Researcher: What is the target, and where is the site?

Modeller: It is a dinitrogenase iron-molybdenum cofactor biosynthesis domain-containing protein from Candidatus Woesearchaeota. The site consists mostly of loops near its C-terminus, with a few neighbouring strand residues.

Researcher: The target sequence is: MRIAIPIEEDKGKESIVCTHFGQTPSWAVYDTEKEELSIKRRESVHGGGGCAAVDEIMELKPDMIFVLGMGMGAVNKFDSLGVKVRSGDFHTVGEVLDNLENLSHLENACAGHDH

The starting antibody Fv is: VH: EVKLHQSGAELVNPGASVKISCKAPGYTSTGYVMEWVKQRPGHGLEWIGEILMSNGRTNYNEKFKDKATFTADTSSNTAYMQLSSLTSDDSAVYYCAKNGIKYWGQGTTVTVSS VL: DIELTQSPSSMYASLGERVTITCKASQDVFPFFNWFQQKPGKSPKTLIYHTKKLADGVPSRFSGSGSGQDYSLIISSLEFEDMGIYYCLQNWSIPVTFGGGTKLELK

Computed backbone of the complex, before any changes:
């Protein structure tokens, strides 16, 4: 299973999770079967933004993506592609990987934001 | 080791509501998900849903979306589940669980009088 | 929903025997797979989490293995206190789902 995490720069497990999914410069990809972490620099694309980021990350064949936040349009697109979208209060790659069981599911997360 | 403490057993009338509490240790970070599970003899275990303690985000099993309501009090590290419009089918043991259902509460027995 | 098919539903075993309980998921859930034990009148006790990680305070005679859709709980040498009901669960996809249980009884 492959887990993708948007990151600011490559510091291995100390890499800081990028708060802007569509603007991320790089991806951390963790393979749970091989127990291997790899870093992929994001290639430049015209237009940028959330839709382009979805297409780019799908080339890495993720089963799950972790984000600090994501718009529902992108969440729905990942759901239609069979990719699970997870979130939580974790800010480094290491924290996310150490807390995979503590992640919330974004695909049904609408009710918790009613104020 | 995490010890989750749940509120005590409830004997309630049909049509009433009940609110179950689940307290995590005070030293526990609030960036975790609390899970809720129902167990009845002959029906196995059923996941009711989850709440992200830090911001109150919830996910409900479709079967329970009109039955259960989750809330959280971050300052006391306590999660709550309210069950509404109780029927005999709601008589069960209810568990809270943490860390991907690794740590279990002791259970709260709810008995709905017939 | 991800279905978990747990086998056997019940079994008898002798003290010192190696016991294997299996669970098959309807899709890949690795490594988001736990095993827990429940004794009569008691709350569940997690034995294995993340497929193969031993929970704190659980004897080393318990082990877990699996990948993809196929998972196993192994008791290397059965002891009297190991009687009870064993369950698997997956927490990869919501709803979280559970196996039907395996009742382990002394022969």
């Amino acid at each position: 299973m492959r887990i993708a995490i948007p990151i600011e720069e490559d510091k291995g497990k100390e890499s800081i999770v990028c708060t802007h999914f569509g603007q991320t410069p790089s991806w951390a990809v963790y393979d749970t079967e091989k127990e291997e972490l790899s870093i992929k620099r994001r290639e430049s694309v015209h237009g940028g933004g959330g839709c382009a980021a979805v297409d780019e990350i799908m080339e890495l064949k993720p089963d799950m993506i972790f984000v600090l936040g994501m718009g529902m349009g992108a969440v729905n697109k990942f759901d239609s592609l069979g990719v699970k979208v997870r979130s939580g209060d974790f800010h480094t790659v290491g924290e996310v990987l150490d807390n995979l069981e503590n992640l919330s599911h974004l695909e049904n997360a609408c009710a918790g934001h009613d104020h | 080791e995490v010890k989750l403490h749940q509120s005590g057993a409830e004997l309630v009338n049909p049509g009433a509501s009940v609110k179950i509490s689940c307290k995590a240790p005070g030293y526990t970070s609030t960036g975790y998900v609390m899970e809720w599970v129902k167990q009845r003899p002959g029906h196995g275990l059923e996941w009711i849903g989850e709440i992200l303690m830090s911001n109150g985000r919830t996910n409900y099993n479709e079967k329970f979306k009109d039955k259960a309501t989750f809330t959280a009090d971050t300052s006391s590290n306590t999660a709550y589940m309210q069950l509404s419009s109780l029927t005999s089918d709601d008589s069960a043991v209810y568990y809270c669980a943490k860390n991907g259902i690794k740590y279990w509460g002791q259970g709260t027995t709810v008995t709905v009088s017939s | 929903d991800i279905e978990l098919t747990q086998s056997p539903s019940s079994m008898y075993a002798s003290l010192g025997e190696r016991v294997t309980i299996t669970c098959k998921a309807s899709q890949d859930v690795f490594p988001f797979f736990n095993w827990f034990q429940q004794k009569p009148g008691k709350s569940p006790k997690t034995l294995i989490y993340h497929t193969k990680k031993l929970a704190d305070g659980v004897p080393s005679r318990f082990s877990g293995s699996g990948s993809g859709q196929d998972y196993s709980l192994i008791i290397s040498s059965l002891e009297f206190e190991d009687m009870g009901i064993y369950y698997c669960l997956q927490n990869w996809s919501i709803p979280v789902t559970f196996g039907g249980g395996t009742k382990l009884e002394l022969k």

Modeller: Binder residues carry HC for heavy chain or LC for light chain, numbered sequentially along each; unlabelled residues are the target's. Every structure and outcome here is a computed view of the interface, not a laboratory measurement.

Researcher: Would HC G31K + HC R57L strengthen the binder's grip?

Modeller: Yes, predicted binding strengthens, and this becomes the template, the design that further swaps build on. HC Gly31 only brushes Asp89 and Phe90, whereas lysine lies against both and hydrogen-bonds to the Asp89 backbone. HC Leu57 gives up arginine's hydrogen bond to Ser104. The added reach at HC 31 may outweigh that loss, but neither swap is tested alone.

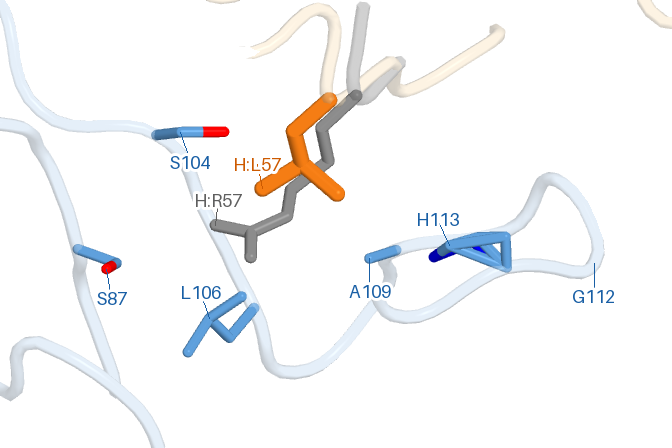
HC R57L near Ser104 and Leu106, with the old side chain gray, the new one orange and target residues blue. Each close-up shows one of several predicted models, with close polar atoms joined by dashes; the text follows the consensus of the predictions, so the two can differ.

Researcher: What consequence does LC I94V have?

Modeller: Essentially none for predicted binding, so the template stays. The shorter side chain lets go of Asn108 but still rests on His105, while HC Glu50 gains a hydrogen bond to the His105 backbone, perhaps compensating.

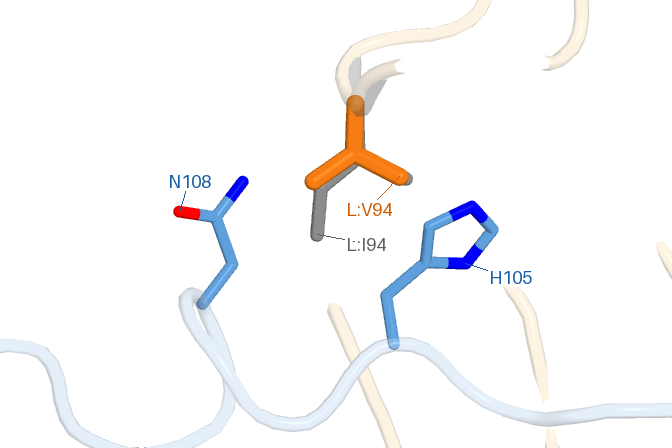
LC I94V beside His105 and Asn108.

Researcher: Which way does affinity move with HC K31W + HC N59D + LC N91T + LC W92D?

Modeller: Sharply downward in the prediction, and the swaps are dropped. In the template, LC Trp92 covers Met1, Asp63, Met64 and Lys84. Aspartate would remove that broad surface and bring negative charge near Asp63. That is only one suspect, since the variant cannot be placed reliably.

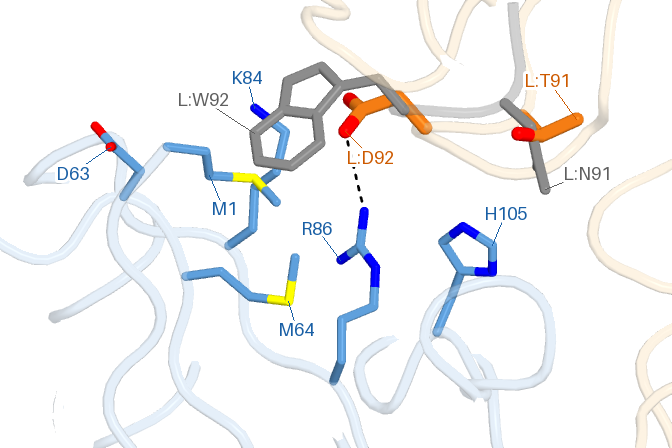
LC W92D + LC N91T with Met1, Asp63, Met64, Lys84 and His105.

Researcher: Would HC S54N + HC N99L bind less well than the template?

Modeller: Yes, it is predicted to bind far less well. HC Ser54 merely grazes Asp89, as HC Asn99 does Glu101 and Asn102. The variant's position is uncertain, and those faint contacts don't explain the loss.

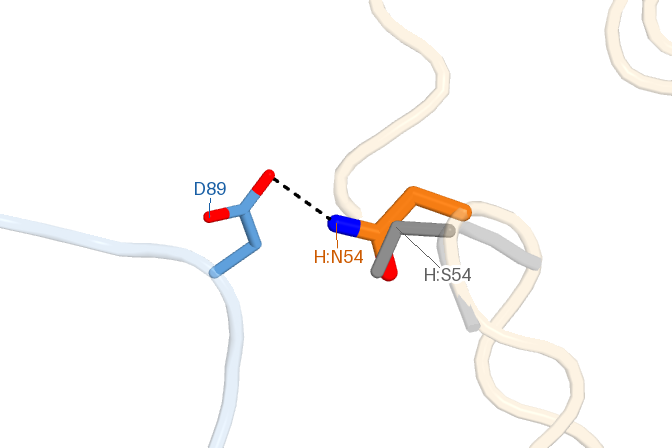
HC S54N beside Asp89.

Researcher: Would LC F32I tighten the grip?

Modeller: No, modelled binding stays roughly where it is, and phenylalanine is kept. Its ring rests on Met1 and Met64, while isoleucine finds no lasting contact. HC Glu50 again gains its bond to the His105 backbone, possibly offsetting this.

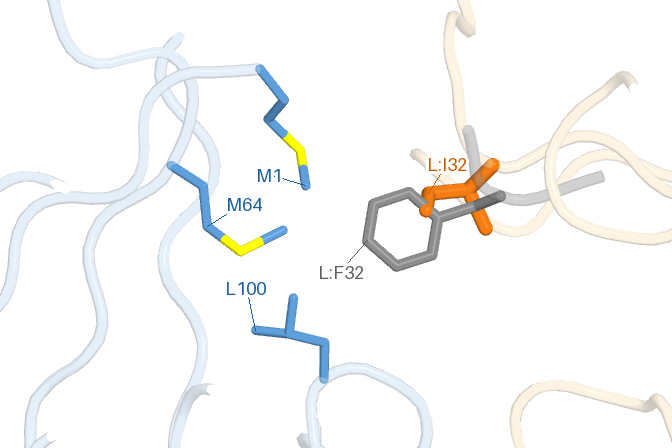
LC F32I near Met1, Met64 and Leu100.

Researcher: What does LC F30Y do to binding?

Modeller: Predicted binding is about unchanged, so the template stands. Either ring leans on Glu33, and the added hydroxyl finds no hydrogen-bond partner on the target.

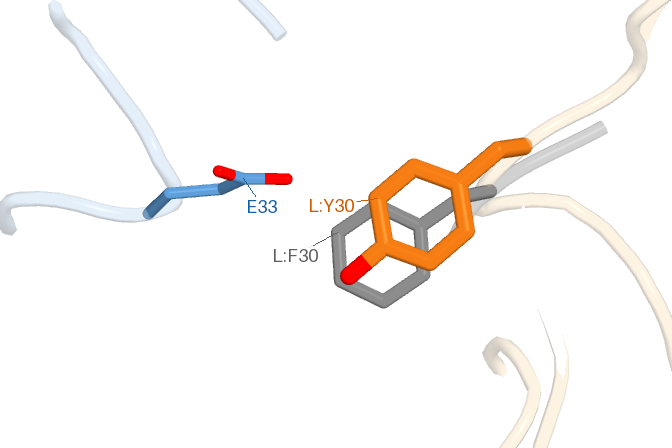
LC F30Y beside Glu33.

Researcher: Where does affinity go with HC E50I + HC S54Q + HC G100D + LC S93Y?

Modeller: Predicted affinity falls steeply, with no dependable binding geometry. Three template hydrogen bonds are at stake: HC Glu50 to His105, LC Ser93 to Lys84, and HC Gly100 to Glu101, backbone to backbone. Isoleucine cannot make the first, though any of the swaps could contribute.

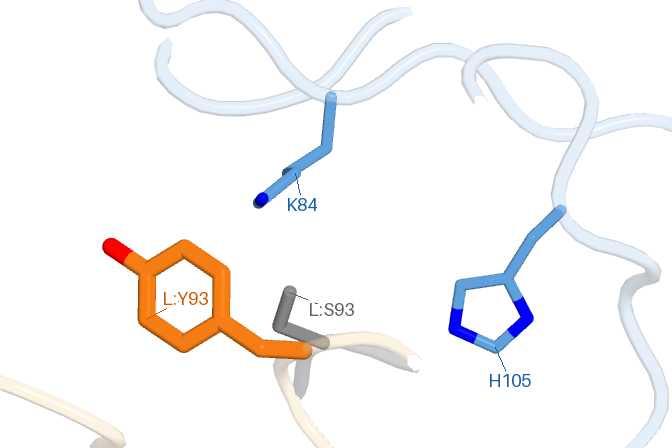
LC S93Y laid onto the template's pose, near Lys84 and His105.

Researcher: Would HC Y32S + HC E50F + HC L57I + HC N59A bind less well?

Modeller: Yes, much less well, by prediction. The new contacts are unresolved, but the swaps remove the HC Tyr32 ring from Asn102, plus the polar groups with which HC Glu50 holds His105 and HC Asn59 holds Ser104 and His105. This loop probably needs hydrogen-bond partners.

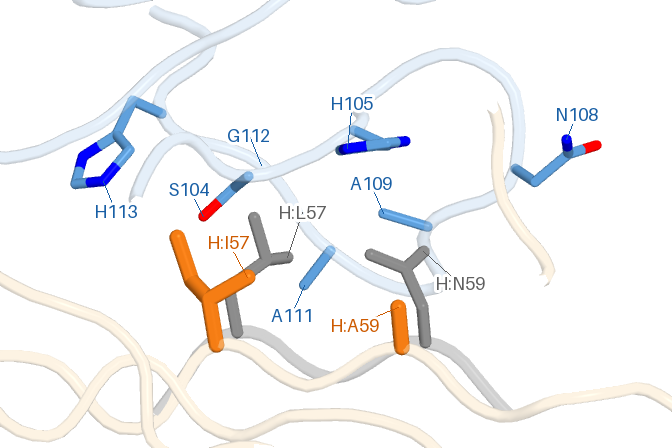
HC L57I + HC N59A near Ser104, His105 and Asn108.

Researcher: Would HC Y32R + HC L52H + HC S54T + HC G100E strengthen the hold?

Modeller: No, the predicted hold weakens greatly, and no trustworthy arrangement emerges. HC Gly100 meets Glu101 backbone to backbone, so glutamate might crowd that spot and repel the target's acid. That fits the earlier aspartate round, although neither round isolates this position.

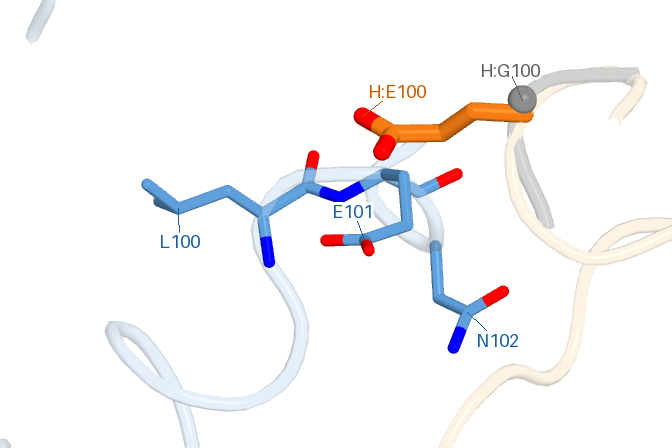
HC G100E laid onto the template's pose, near Leu100, Glu101 and Asn102.

Researcher: What follows from HC Y32R + HC L57F + HC T58I + LC S93D?

Modeller: Computed binding becomes weaker, so the template remains. HC Arg32 adds a hydrogen bond to the target's Asn99, HC Phe57 settles against Ser104, Leu106 and Ala109, and HC Ile58 stays clear. LC Asp93 forms a salt bridge with Lys84 but sits near Glu107. That repulsion, with packing lost elsewhere on Ser104 and Met1, may outweigh the gains.

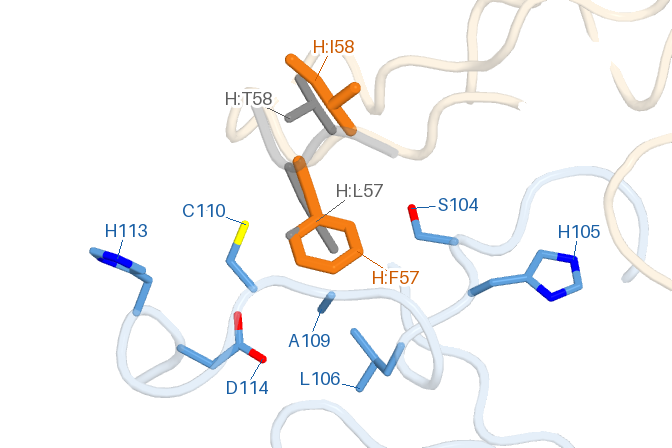
HC L57F + HC T58I near Ser104, Leu106 and Ala109.

Researcher: Which direction does affinity take with HC K31N + HC L57D + LC W92D + LC I94T?

Modeller: Far downward, as modelled, leaving the new contacts unclear. Aspartate again replaces LC Trp92, and LC Ile94, which lies against His105 and Asn108, turns polar. Lost hydrophobic surface is a plausible cause.

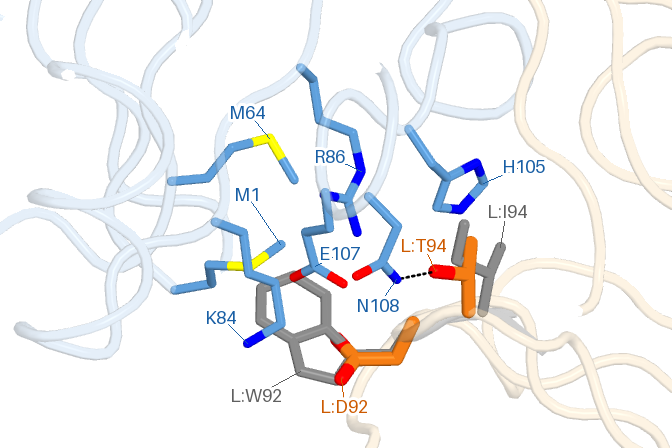
LC W92D + LC I94T with Met1, Met64, Lys84 and His105.

Researcher: Would HC K31N alone bind less well?

Modeller: No, it is expected to bind about as well, and lysine stays. Asparagine keeps the hydrogen bond to the Asp89 backbone and the contacts with Asp89 and Phe90, suggesting that positive charge is unnecessary here.

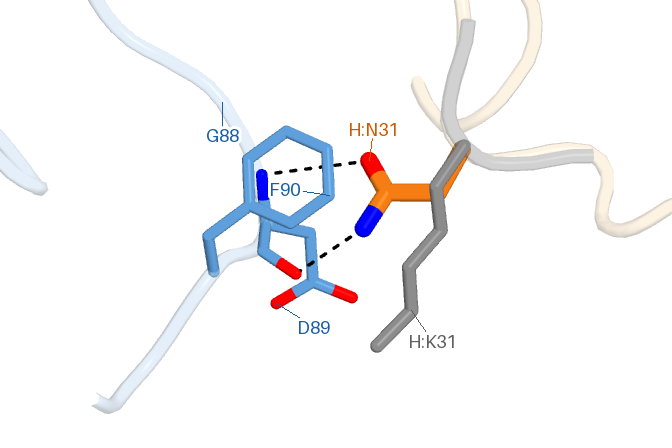
HC K31N beside Gly88, Asp89 and Phe90.

Researcher: Would HC E50T + HC N59Q + HC N99Q + LC I94L improve the grip?

Modeller: No, the predicted grip is far weaker, without a reliable placement. HC Glu50, HC Asn59 and LC Ile94 all meet His105 in the template. The replacements stay broadly polar or nonpolar as before, so length, shape or the lost charge may matter.

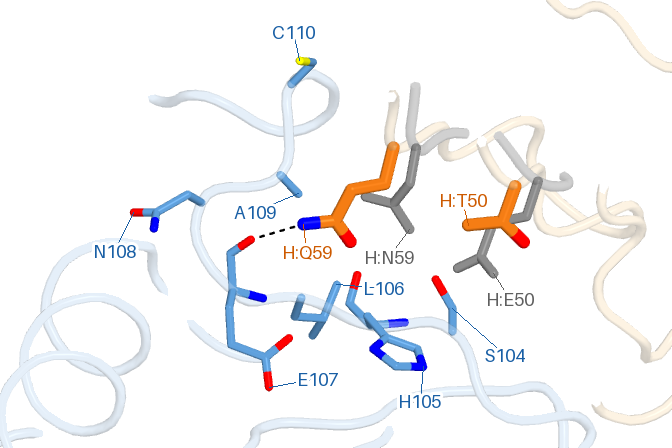
HC N59Q + HC E50T near Ser104, His105 and Glu107.

Researcher: What consequence does HC L52S have?

Modeller: Predicted binding becomes much stronger, making this the template. Leucine presses against Ser104, whereas serine hardly reaches it. No new contact explains the gain; perhaps a small polar side chain suits this polar loop better than a bulky, greasy one.

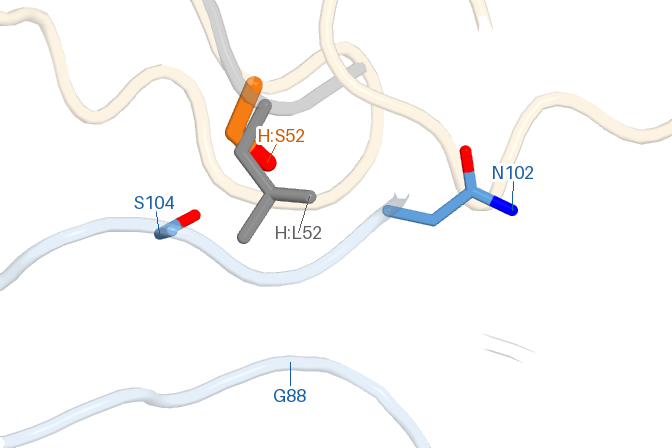
HC L52S near Gly88, Asn102 and Ser104.

Researcher: Which way does HC T58N move affinity?

Modeller: Predicted affinity stays about put, and threonine is retained. It only skims Ala111, and asparagine makes no persistent contact, so little seems to be at stake.

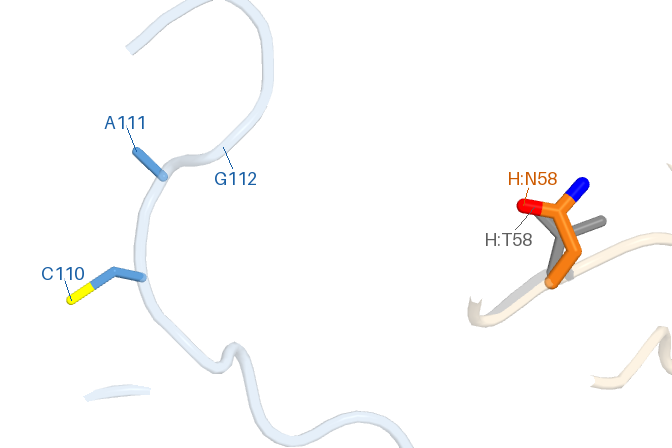
HC T58N near Cys110, Ala111 and Gly112.

Researcher: Would LC P31V + LC T51A + LC N91H + LC I94V bind less well?

Modeller: No, it is predicted to bind better, and all four swaps are kept. Where LC Asn91 has no stable contact, histidine hydrogen-bonds to Glu101 and, through its own backbone, to His105. LC Val94 touches Glu107 as well as His105, while HC Glu50 and HC Asn59 gain bonds to the His105 and Glu107 backbones, respectively. LC Val31 loses proline's contact with Thr32, and LC Ala51 stays off the target. Histidine is a plausible contributor, since LC I94V alone changes little on the earlier template, but no variant isolates it.

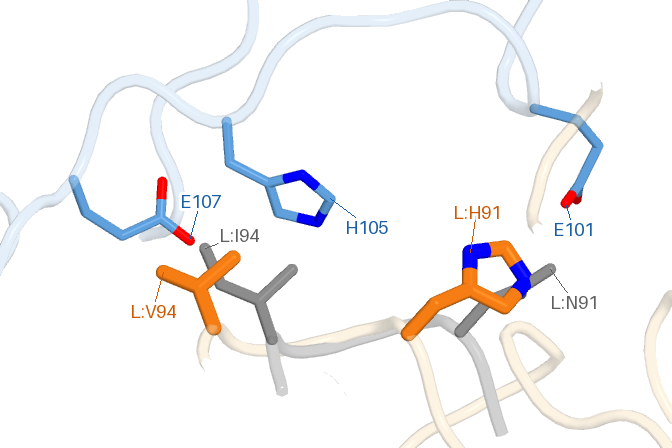
LC I94V + LC N91H with Glu101, His105 and Glu107.

Researcher: Which design is best overall?

Modeller: The one carrying HC G31K + HC L52S + HC R57L + LC P31V + LC T51A + LC N91H + LC I94V. It is predicted to bind far better than the start, with a confidently modelled interface.

Its sequence is: VH: EVKLHQSGAELVNPGASVKISCKAPGYTSTKYVMEWVKQRPGHGLEWIGEISMSNGLTNYNEKFKDKATFTADTSSNTAYMQLSSLTSDDSAVYYCAKNGIKYWGQGTTVTVSS VL: DIELTQSPSSMYASLGERVTITCKASQDVFVFFNWFQQKPGKSPKTLIYHAKKLADGVPSRFSGSGSGQDYSLIISSLEFEDMGIYYCLQHWSVPVTFGGGTKLELK

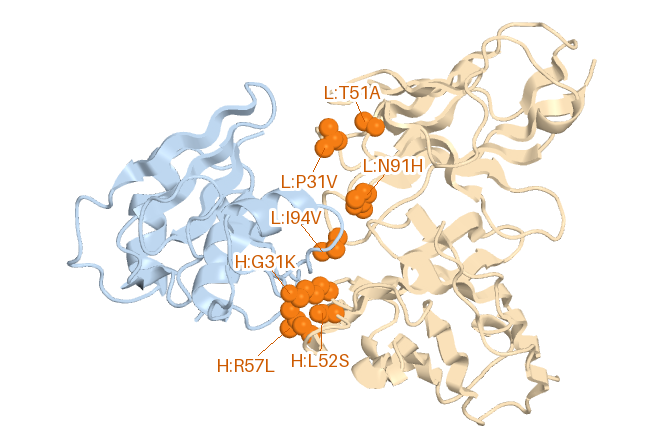
The whole final complex, with the target pale blue, the binder pale orange and side chains that differ from the start as orange spheres.

Researcher: What does this target want from a binder?

Modeller: The predictions favor hydrogen-bond partners along the loop from Glu101 to Glu107: HC Glu50, HC Asn59, LC His50, LC His91 and the HC Gly100 backbone. They also favor the broad ring of LC Trp92 over Met1 and Met64, neutral LC Ser93 by Lys84, valine or isoleucine at LC 94, and lysine or asparagine at HC 31. The clearest single preference is small serine over leucine at HC 52.

They disfavor variants that replace HC Glu50 or HC Asn59, or put acids at LC 92, LC 93 or HC 100, though those warnings all come from combined swaps.